# Mutating a nanobody against the transcriptional regulator WhiB

Target, WhiB: MEGWRASAACRNVDPDLFFPVGNGAPALIQAEEAKEICLRCPVREACLDWAMDDARQVTGVWGGLREDERRALKRRLKRRAVGSDRSGGAAAGDRSP

Starting nanobody: QVQLVESGGGSVQAGGSLRLSCAASGNTDSIESVGWFRQAPGKEREGVAALLLMFNRTYYADSVKGRFTVSLDNAKNTVYLQMNSLKPEDTALYYCAADVSLRSPDHLNEGEYDYWGQGTQVTVSA

Structure prediction before any mutation:
């Protein structure tokens, strides 16, 4: 149940820091504070992988990324997978860029 | 798929203590929080306590602060609710619930929780 979470840098930090409300300057400043903690977290990648899982919708700052940044990252990764499939299909006949 | 089974309910006189257990099974590594809820006859179900696993943080309803304590036995995948100084007003059916998606920071809101146990009855007599 606890697993990799036992090593998280955010343990014993006020969880509210990681759930900024709104999209104005106060919320972005709060998100940057939360990110600073995540950047020194030894399990940041595991945390981000958990938050990026398509089976769940997670709000707030997790693994060093805001919710909107994770959505954007998911879209970029999806585009790369489609582009790779298209390149793979073209590689059956050619590799034009 | 997460399954939750509560146990430890019963009858006790006011001032007494009980410990409830919530045993989790299935995909327990997906769980980020566990909440305790209660429903008294004729009332809506209300949040009592919650444990956030990542932050190692507990939350309590004002009516139970200082009397109830949530804890985790990670080896057994079991969350406990220790209930001390029980009052007749604590009489209710107690549920545990698990959240595998943190869609909201409101950890005592039942709408946040994806999986639920069947409940265990706690009865506190005057």
């Amino acid at each position: 149940m606890e697993g990799w979470r036992a090593s998280a840098a955010c343990r014993n930090v006020d969880p509210d820091l990681f759930f900024p409300v709104g999209n104005g300057a106060p919320a972005l400043i709060q998100a940057e504070e939360a990110k600073e903690i995540c950047l020194r977290c030894p399990v940041r990648e595991a945390c981000l992988d958990w938050a990026m899982d398509d089976a769940r919708q997670v709000t707030g700052v997790w693994g060093g990324l805001r919710e909107d940044e994770r959505r954007a990252l998911k879209r970029r990764l999806k585009r790369r997978a489609v582009g790779s499939d298209r390149s793979g299909g073209a590689a059956a006949g050619d590799r034009s860029p | 798929q997460v399954q939750l089974v509560e146990s430890g309910g019963g009858s006790v006189q006011a001032g007494g203590s009980l410990r409830l257990s919530c045993a989790a099974s299935g995909n327990t590594d997906s769980i980020e929080s566990v909440g305790w809820f209660r429903q008294a006859p004729g009332k809506e179900r209300e949040g009592v306590a919650a444990l956030l696993l990542m932050f190692n943080r507990t939350y309590y309803a004002d009516s139970v602060k200082g009397r109830f304590t949530v804890s985790l036995d990670n080896a057994k995948n079991t969350v406990y609710l220790q209930m001390n100084s029980l009052k007749p007003e604590d009489t209710a059916l107690y549920y545990c619930a698990a959240d595998v998606s943190l869609r909201s920071p409101d950890h005592l809101n039942e709408g946040e929780y994806d999986y639920w146990g069947q409940g265990t009855q706690v009865t506190v007599s005057a």

The site on WhiB includes an N-terminal stretch from Met1 to Arg5, a largely nonpolar patch formed by Cys10, Pro15, Phe18, Phe19, Trp50 and Trp62, and a loop from Arg56 to Thr59. The nanobody meets it with all three complementarity-determining regions (CDRs) and some framework residues. Numbering is sequential along each chain, rather than following an antibody scheme.

All structures and binding effects here are computed, not measured. Each trial makes one mutation in the baseline, the best design so far, and is compared with it.

## Trial 1: Ser101Asn

Ser101, in the binder's CDR3, rests against target Arg56 and hydrogen-bonds to the backbone of target Gln57. For this binder, Ser101Asn is predicted to be about binding-neutral, and the baseline stands. Asparagine keeps both interactions, although binder Arg103 loses contact with target Gln57. One small polar side chain apparently serves as well as another.

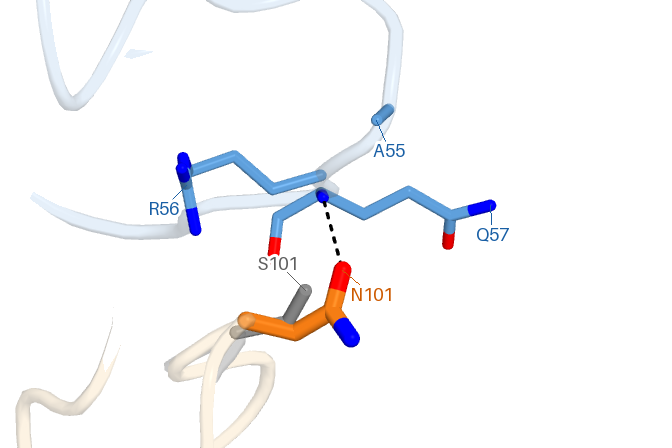
Ser101Asn beside target Ala55, Arg56 and Gln57, with the old side chain gray, the new one orange and the target's residues blue. Each close-up shows one of several predicted models, with close polar atoms joined by dashes; the text follows the consensus of the predictions, so the two can differ.

## Trial 2: Ser101Trp

Ser101Trp puts a large aromatic ring in place of the same serine, beside target Arg56 and Gln57. The computed result is weaker binding, so serine stays. Tryptophan lies against target Ala55 and Arg56 but gives up the hydrogen bond to Gln57. The added surface probably cannot repay that lost bond and the difficulty of fitting so much bulk.

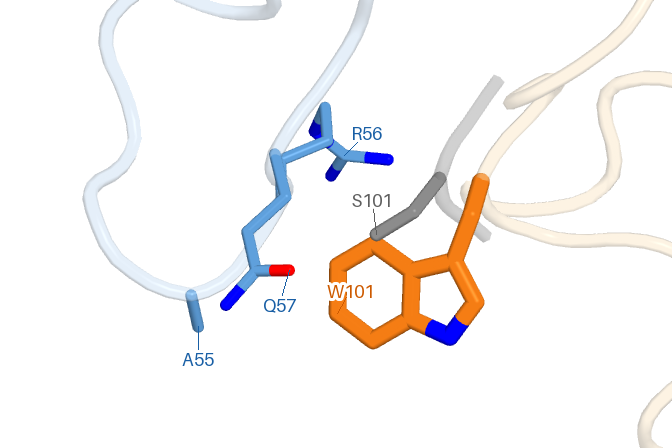
Ser101Trp with target Ala55, Arg56 and Gln57.

## Trial 3: Leu53Gly

Leu53, in the binder's CDR2, packs against target Met1, while its backbone hydrogen-bonds to target Arg11. Should the binder carry Leu53Gly, its affinity is expected to fall sharply, and the mutation is dropped. The modelled complex is too uncertain for its contacts to be read. Glycine removes the nonpolar side chain and frees the backbone, either of which could unsettle CDR2.

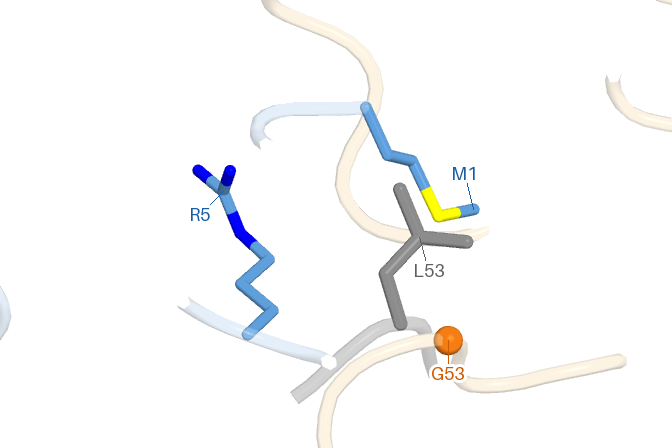
Leu53Gly with target Met1 and Arg5.

## Trial 4: Phe55Met

The binder's Phe55, also in CDR2, sits among target Cys10, Pro15, Phe18, Phe19 and Trp62, and forms a backbone-to-backbone hydrogen bond with target Asn12. Phe55Met is predicted to hinder binding severely and is not kept. Methionine still touches the aromatic residues, but loses Cys10, Pro15 and the Asn12 bond, and the whole binder shifts on the target. A slim, flexible chain seems unable to fill this pocket as a flat ring does.

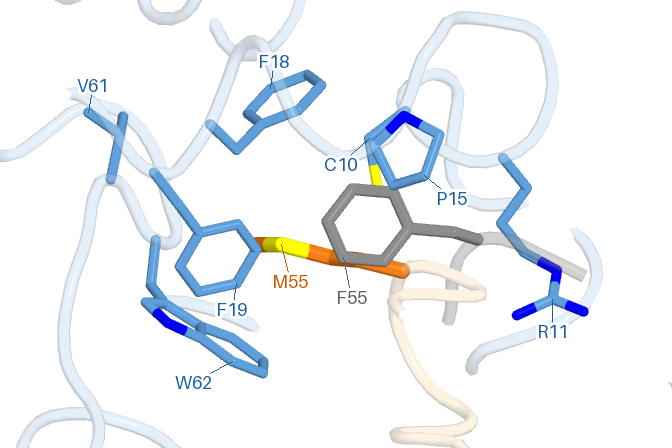
Phe55Met with target Cys10, Arg11, Pro15, Phe18, Phe19, Val61 and Trp62.

## Trial 5: Tyr59Lys

Tyr59, in the binder's CDR2, only grazes target Pro15. Modelling Tyr59Lys gives essentially unaltered binding, leaving the baseline in place. Lysine finds no lasting partner on the target, and binder Glu32 slips off target Trp62. This position probably lies too far toward the rim for a change of shape and charge to matter much.

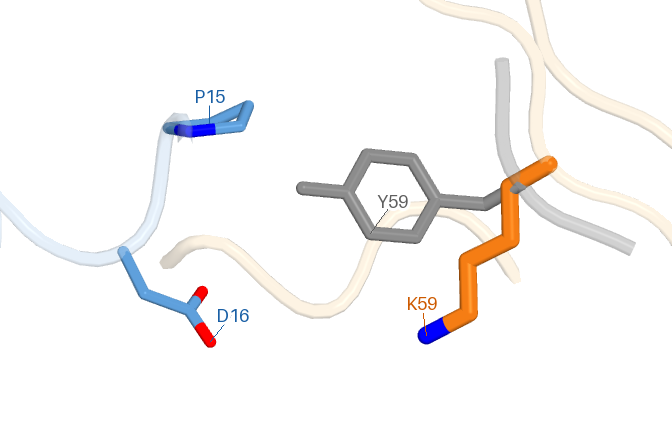
Tyr59Lys with target Pro15 and Asp16.

## Trial 6: Val100Phe

The binder's Val100, in CDR3, hydrogen-bonds to target Arg56 through its backbone. With Val100Phe, predicted affinity falls, so valine is retained. The ring merely brushes target Trp50 and Arg56, and the backbone bond disappears. Even a backbone interaction can depend on the side chain: a rigid, bulky ring may push the loop out of position.

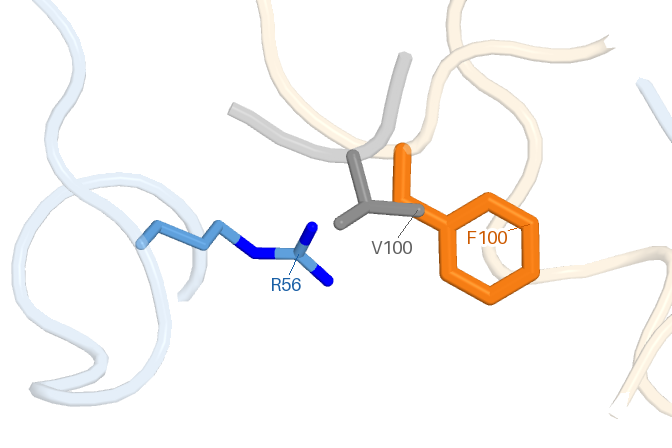
Val100Phe with target Arg56.

## Trial 7: Pro105His

Pro105, in the binder's CDR3, leans on target Phe19. Pro105His is predicted neither to help nor to hinder binding appreciably, and it is not carried forward. Histidine keeps Phe19, reaches target Pro15 and Asp16, and hydrogen-bonds to Asp16. The broader contact brings no clear gain, perhaps because a new hydrogen bond must replace bonds to water and because the loop loses proline's rigidity.

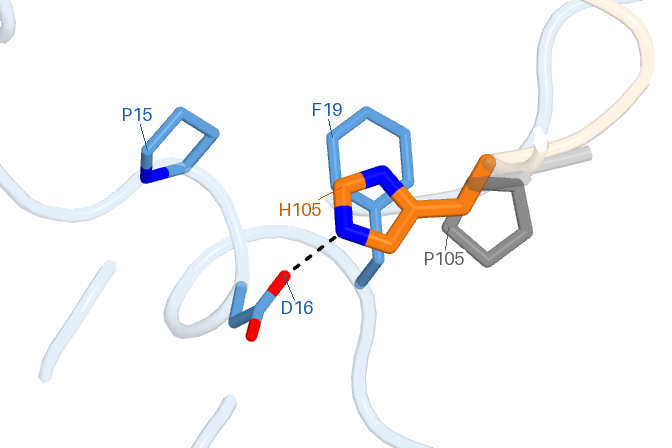
Pro105His with target Pro15, Asp16 and Phe19.

## Trial 8: Leu53His

Leu53His places a polar ring where the binder's leucine meets target Met1 and bonds through its backbone to target Arg11. The computed binding is weaker, and the baseline is unchanged. Histidine preserves both interactions and also touches target Arg5, but framework residue Asn74 of the binder loses its hydrogen bonds to the backbone of target Met1 and Glu2. The ring may disturb how the target's N-terminus lies against the nanobody.

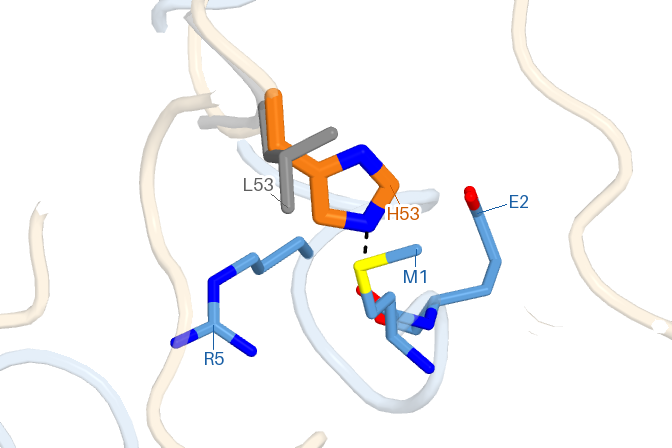
Leu53His with target Met1, Glu2 and Arg5.

## Trial 9: Leu53Glu

Leu53Glu brings a negative charge to the same binder position, next to target Met1 and Arg11. Affinity is expected to drop steeply with this mutation, which is discarded. Glutamate keeps the Met1 contact and the backbone bond to Arg11, while binder Asn74 loses its bond to target Met1. The contacts alone hardly explain so large an effect. A carboxylate is probably costly in these nonpolar surroundings, and the glycine and histidine results also fit a preference for a hydrophobic side chain.

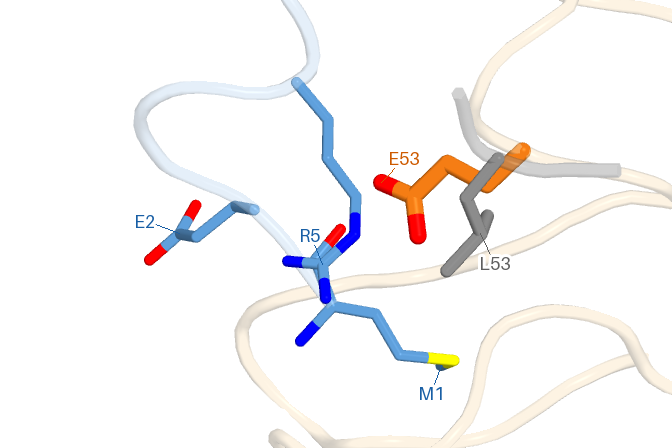
Leu53Glu with target Met1, Glu2 and Arg5.

## Trial 10: Leu52Val

Leu52, in the binder's CDR2, packs against target Pro15. Leu52Val is predicted to hinder binding, so leucine remains. Valine makes no steady contact with the target, and binder Phe55 loses its backbone bond with target Asn12. The shorter side chain apparently cannot reach Pro15, which may leave this part of the loop less well supported.

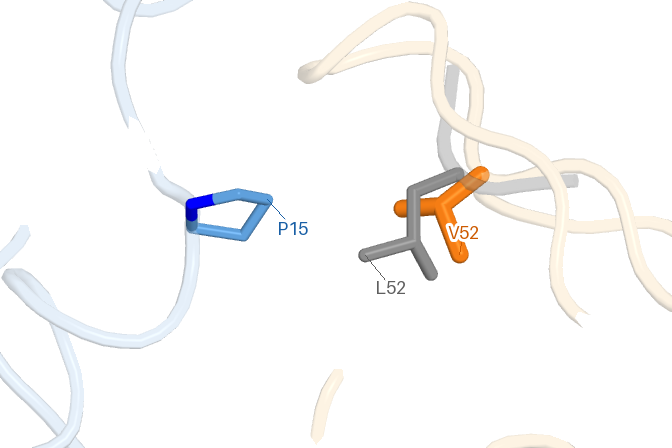
Leu52Val with target Pro15.

## Trial 11: Phe55Trp

Phe55Trp enlarges the binder ring that sits among target Cys10, Pro15, Phe18, Phe19 and Trp62, beside the backbone bond with target Asn12. The computation gives tighter binding, and this design becomes the baseline. Tryptophan keeps all of those interactions. Elsewhere, the backbone of binder Ser30 gains a hydrogen bond to target Trp50, and binder Asn56 loses one to target Asn12. With the same partners as before, the broader ring probably fills the pocket more completely.

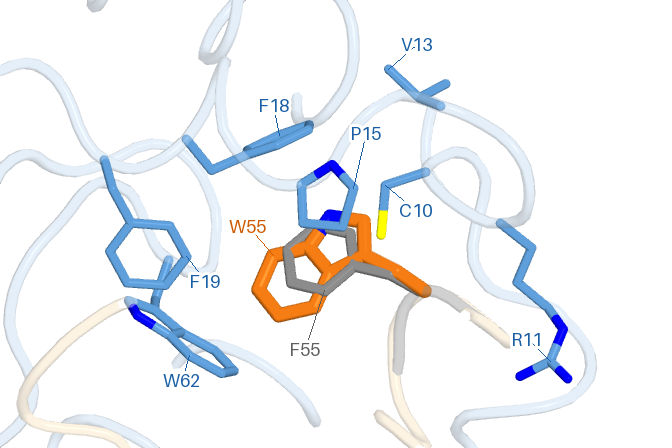
Phe55Trp with target Cys10, Arg11, Val13, Pro15, Phe18, Phe19 and Trp62.

## Trial 12: Ile31Leu

In the new baseline, the binder's Ile31, in CDR1, touches target Met1 and hydrogen-bonds through its backbone to target Arg5. Should the binder carry Ile31Leu, its predicted affinity falls, so the mutation is set aside. Leucine keeps both interactions, and binder Met54 and Ser101 even gain hydrogen bonds to the target. The contacts do not explain the decline; isoleucine's branching near the backbone may simply suit CDR1 better.

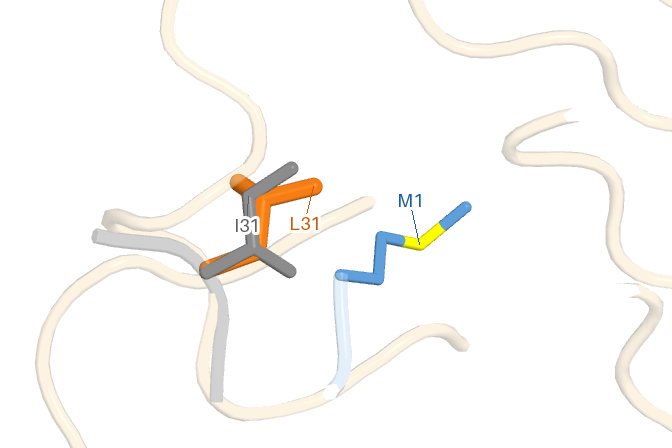
Ile31Leu with target Met1.

## Trial 13: Leu102Met

The binder's Leu102, in CDR3, packs against target Phe19 and Trp62. Leu102Met is predicted to help binding and joins Phe55Trp in the baseline. Methionine keeps Trp62 and trades Phe19 for target Trp50. Its backbone also hydrogen-bonds with target Thr59, restoring bonds that leucine makes in the starting design. The longer, flexible chain likely settles against both tryptophans while letting the two backbones pair.

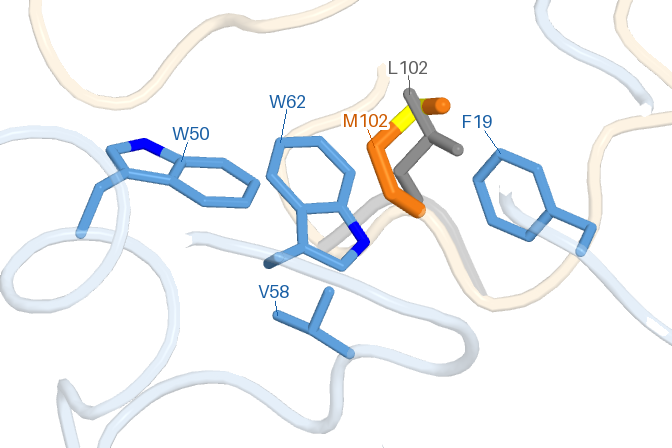
Leu102Met with target Phe19, Trp50, Val58 and Trp62.

## Trial 14: Val100Met

Val100Met lengthens the binder residue whose backbone hydrogen-bonds to target Arg56. Computed binding is about the same, and the baseline keeps valine. Methionine preserves that bond and adds no packing against the target. Unlike phenylalanine, it can presumably bend out of the way, which suggests that this side chain mainly needs to leave the backbone undisturbed.

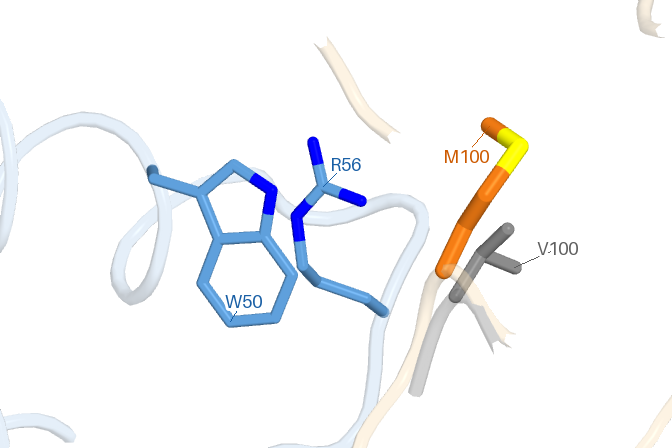
Val100Met with target Trp50 and Arg56.

## Trial 15: Trp55Leu

The binder's Trp55 contacts target Cys10, Pro15, Phe18, Phe19 and Trp62, and its backbone pairs with target Asn12. With Trp55Leu, affinity is expected to fall sharply, so tryptophan stays. Leucine loses Pro15, Trp62 and the Asn12 bond, and binder Leu52 also comes away from target Pro15. Taken with the methionine result, this suggests that hydrophobicity is not enough: the pocket favors a broad aromatic face.

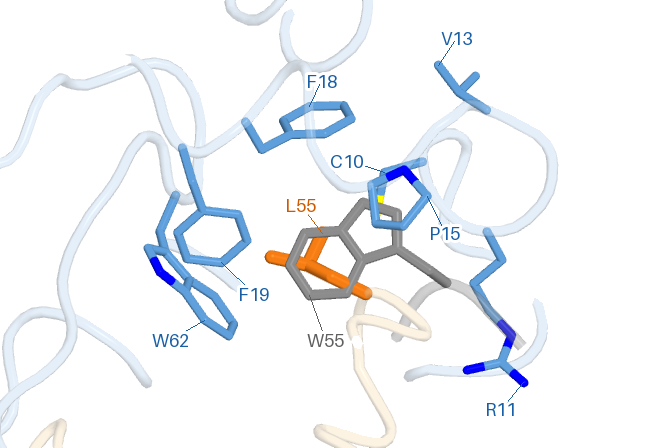
Trp55Leu with target Cys10, Arg11, Val13, Pro15, Phe18, Phe19 and Trp62.

## Trial 16: Leu52Phe

Leu52Phe puts a ring where the binder's leucine touches target Pro15. The mutation is predicted to be roughly binding-neutral and is not adopted. Phenylalanine maintains the Pro15 contact, and binder Met54 picks up target Ala8. Compared with valine, both leucine and phenylalanine reach far enough, and size beyond that seems to add little.

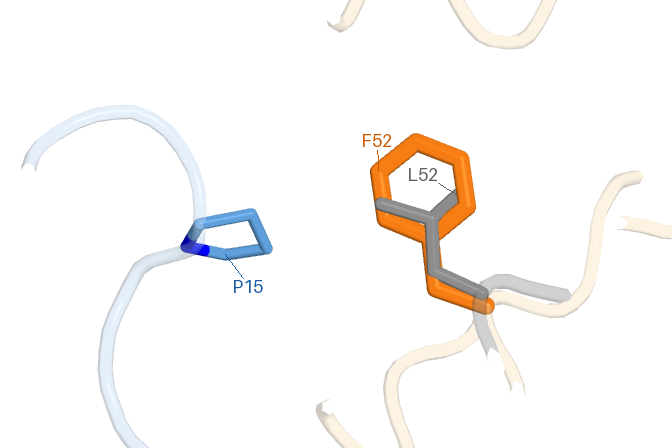
Leu52Phe with target Pro15.

## Trial 17: Met54Leu

Met54, in the binder's CDR2, nestles among target Trp4, Arg5, Cys10, Cys47 and Trp62. Modelled binding is tighter with Met54Leu, which is added to the baseline. Leucine gives up Cys47, keeps the other partners and gains a backbone hydrogen bond to target Arg11. A compact, branched side chain may fit this hollow well while sacrificing less freedom of movement than methionine does.

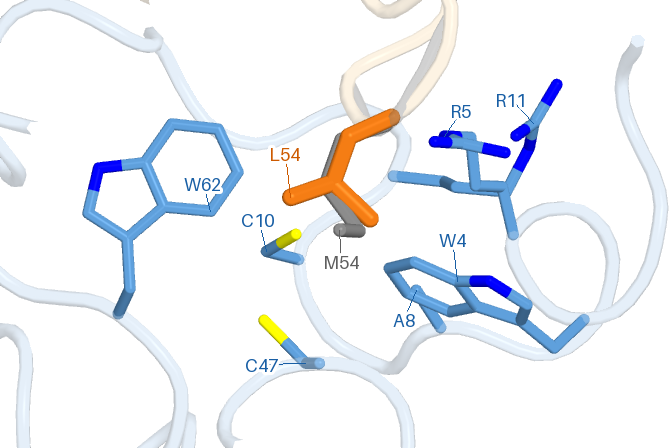
Met54Leu with target Trp4, Arg5, Ala8, Cys10, Arg11, Cys47 and Trp62.

## Trial 18: Leu54Ile

Leu54Ile moves the branch point of the binder side chain lying against target Trp4, Arg5, Cys10 and Trp62, where the backbone bonds to target Arg11. Predicted affinity holds about steady, and the baseline keeps leucine. Isoleucine retains the packing and adds target Ala8, but lacks the Arg11 bond. That bond therefore looks dispensable, and the compact shape shared by both residues is the likelier advantage over methionine.

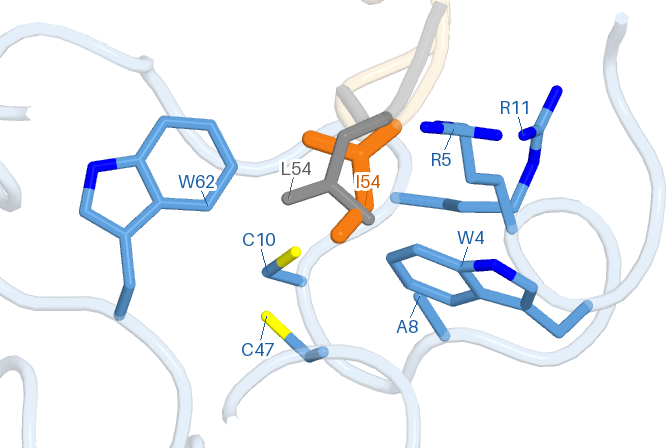
Leu54Ile with target Trp4, Arg5, Ala8, Cys10, Arg11, Cys47 and Trp62.

## The final design

The best design overall is Met54Leu + Phe55Trp + Leu102Met. It is predicted to bind far more tightly than the starting nanobody, and its interface is modelled with confidence.

Final nanobody: QVQLVESGGGSVQAGGSLRLSCAASGNTDSIESVGWFRQAPGKEREGVAALLLLWNRTYYADSVKGRFTVSLDNAKNTVYLQMNSLKPEDTALYYCAADVSMRSPDHLNEGEYDYWGQGTQVTVSA

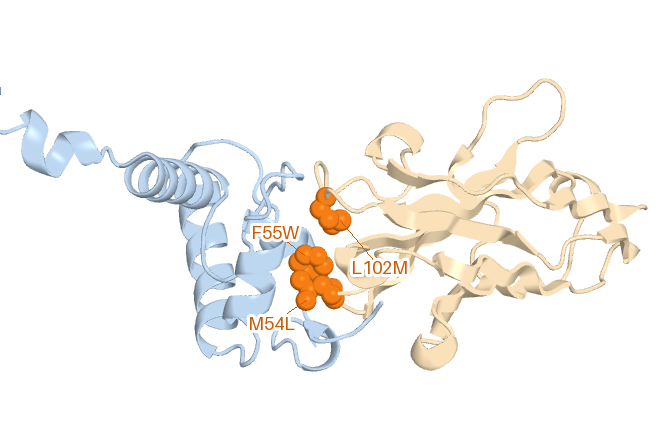
The whole final complex, with the target pale blue, the binder pale orange and the side chains that differ from the start as orange spheres.

## What WhiB wants from a binder

The predictions favor a well-fitted hydrophobic core built from CDR2 and CDR3. Binder position 55 needs a broad aromatic ring, preferably tryptophan, for the pocket lined by target Pro15, Phe18, Phe19 and Trp62. Position 54 does best with leucine or isoleucine beside target Trp4 and Cys10, and position 102 with methionine against target Trp50 and Trp62.

Around this core, the models favor leucine at binder position 53 and isoleucine at 31, both against target Met1, and a side chain at 52 long enough to reach target Pro15. Positions 100 and 101 suit residues that preserve the hydrogen bonds to the target's Arg56 and Gln57, while 59 and 105 tolerate the changes tried without gaining. The salt bridge from binder Glu32 to target Arg5 is present in both the starting and final designs, though no trial tests it.

The predictions argue most strongly against an aliphatic side chain at binder position 55 and glycine or a negative charge at 53. They also disfavor histidine at 53, leucine at 31, a shorter side chain at 52 and bulky rings at 100 or 101.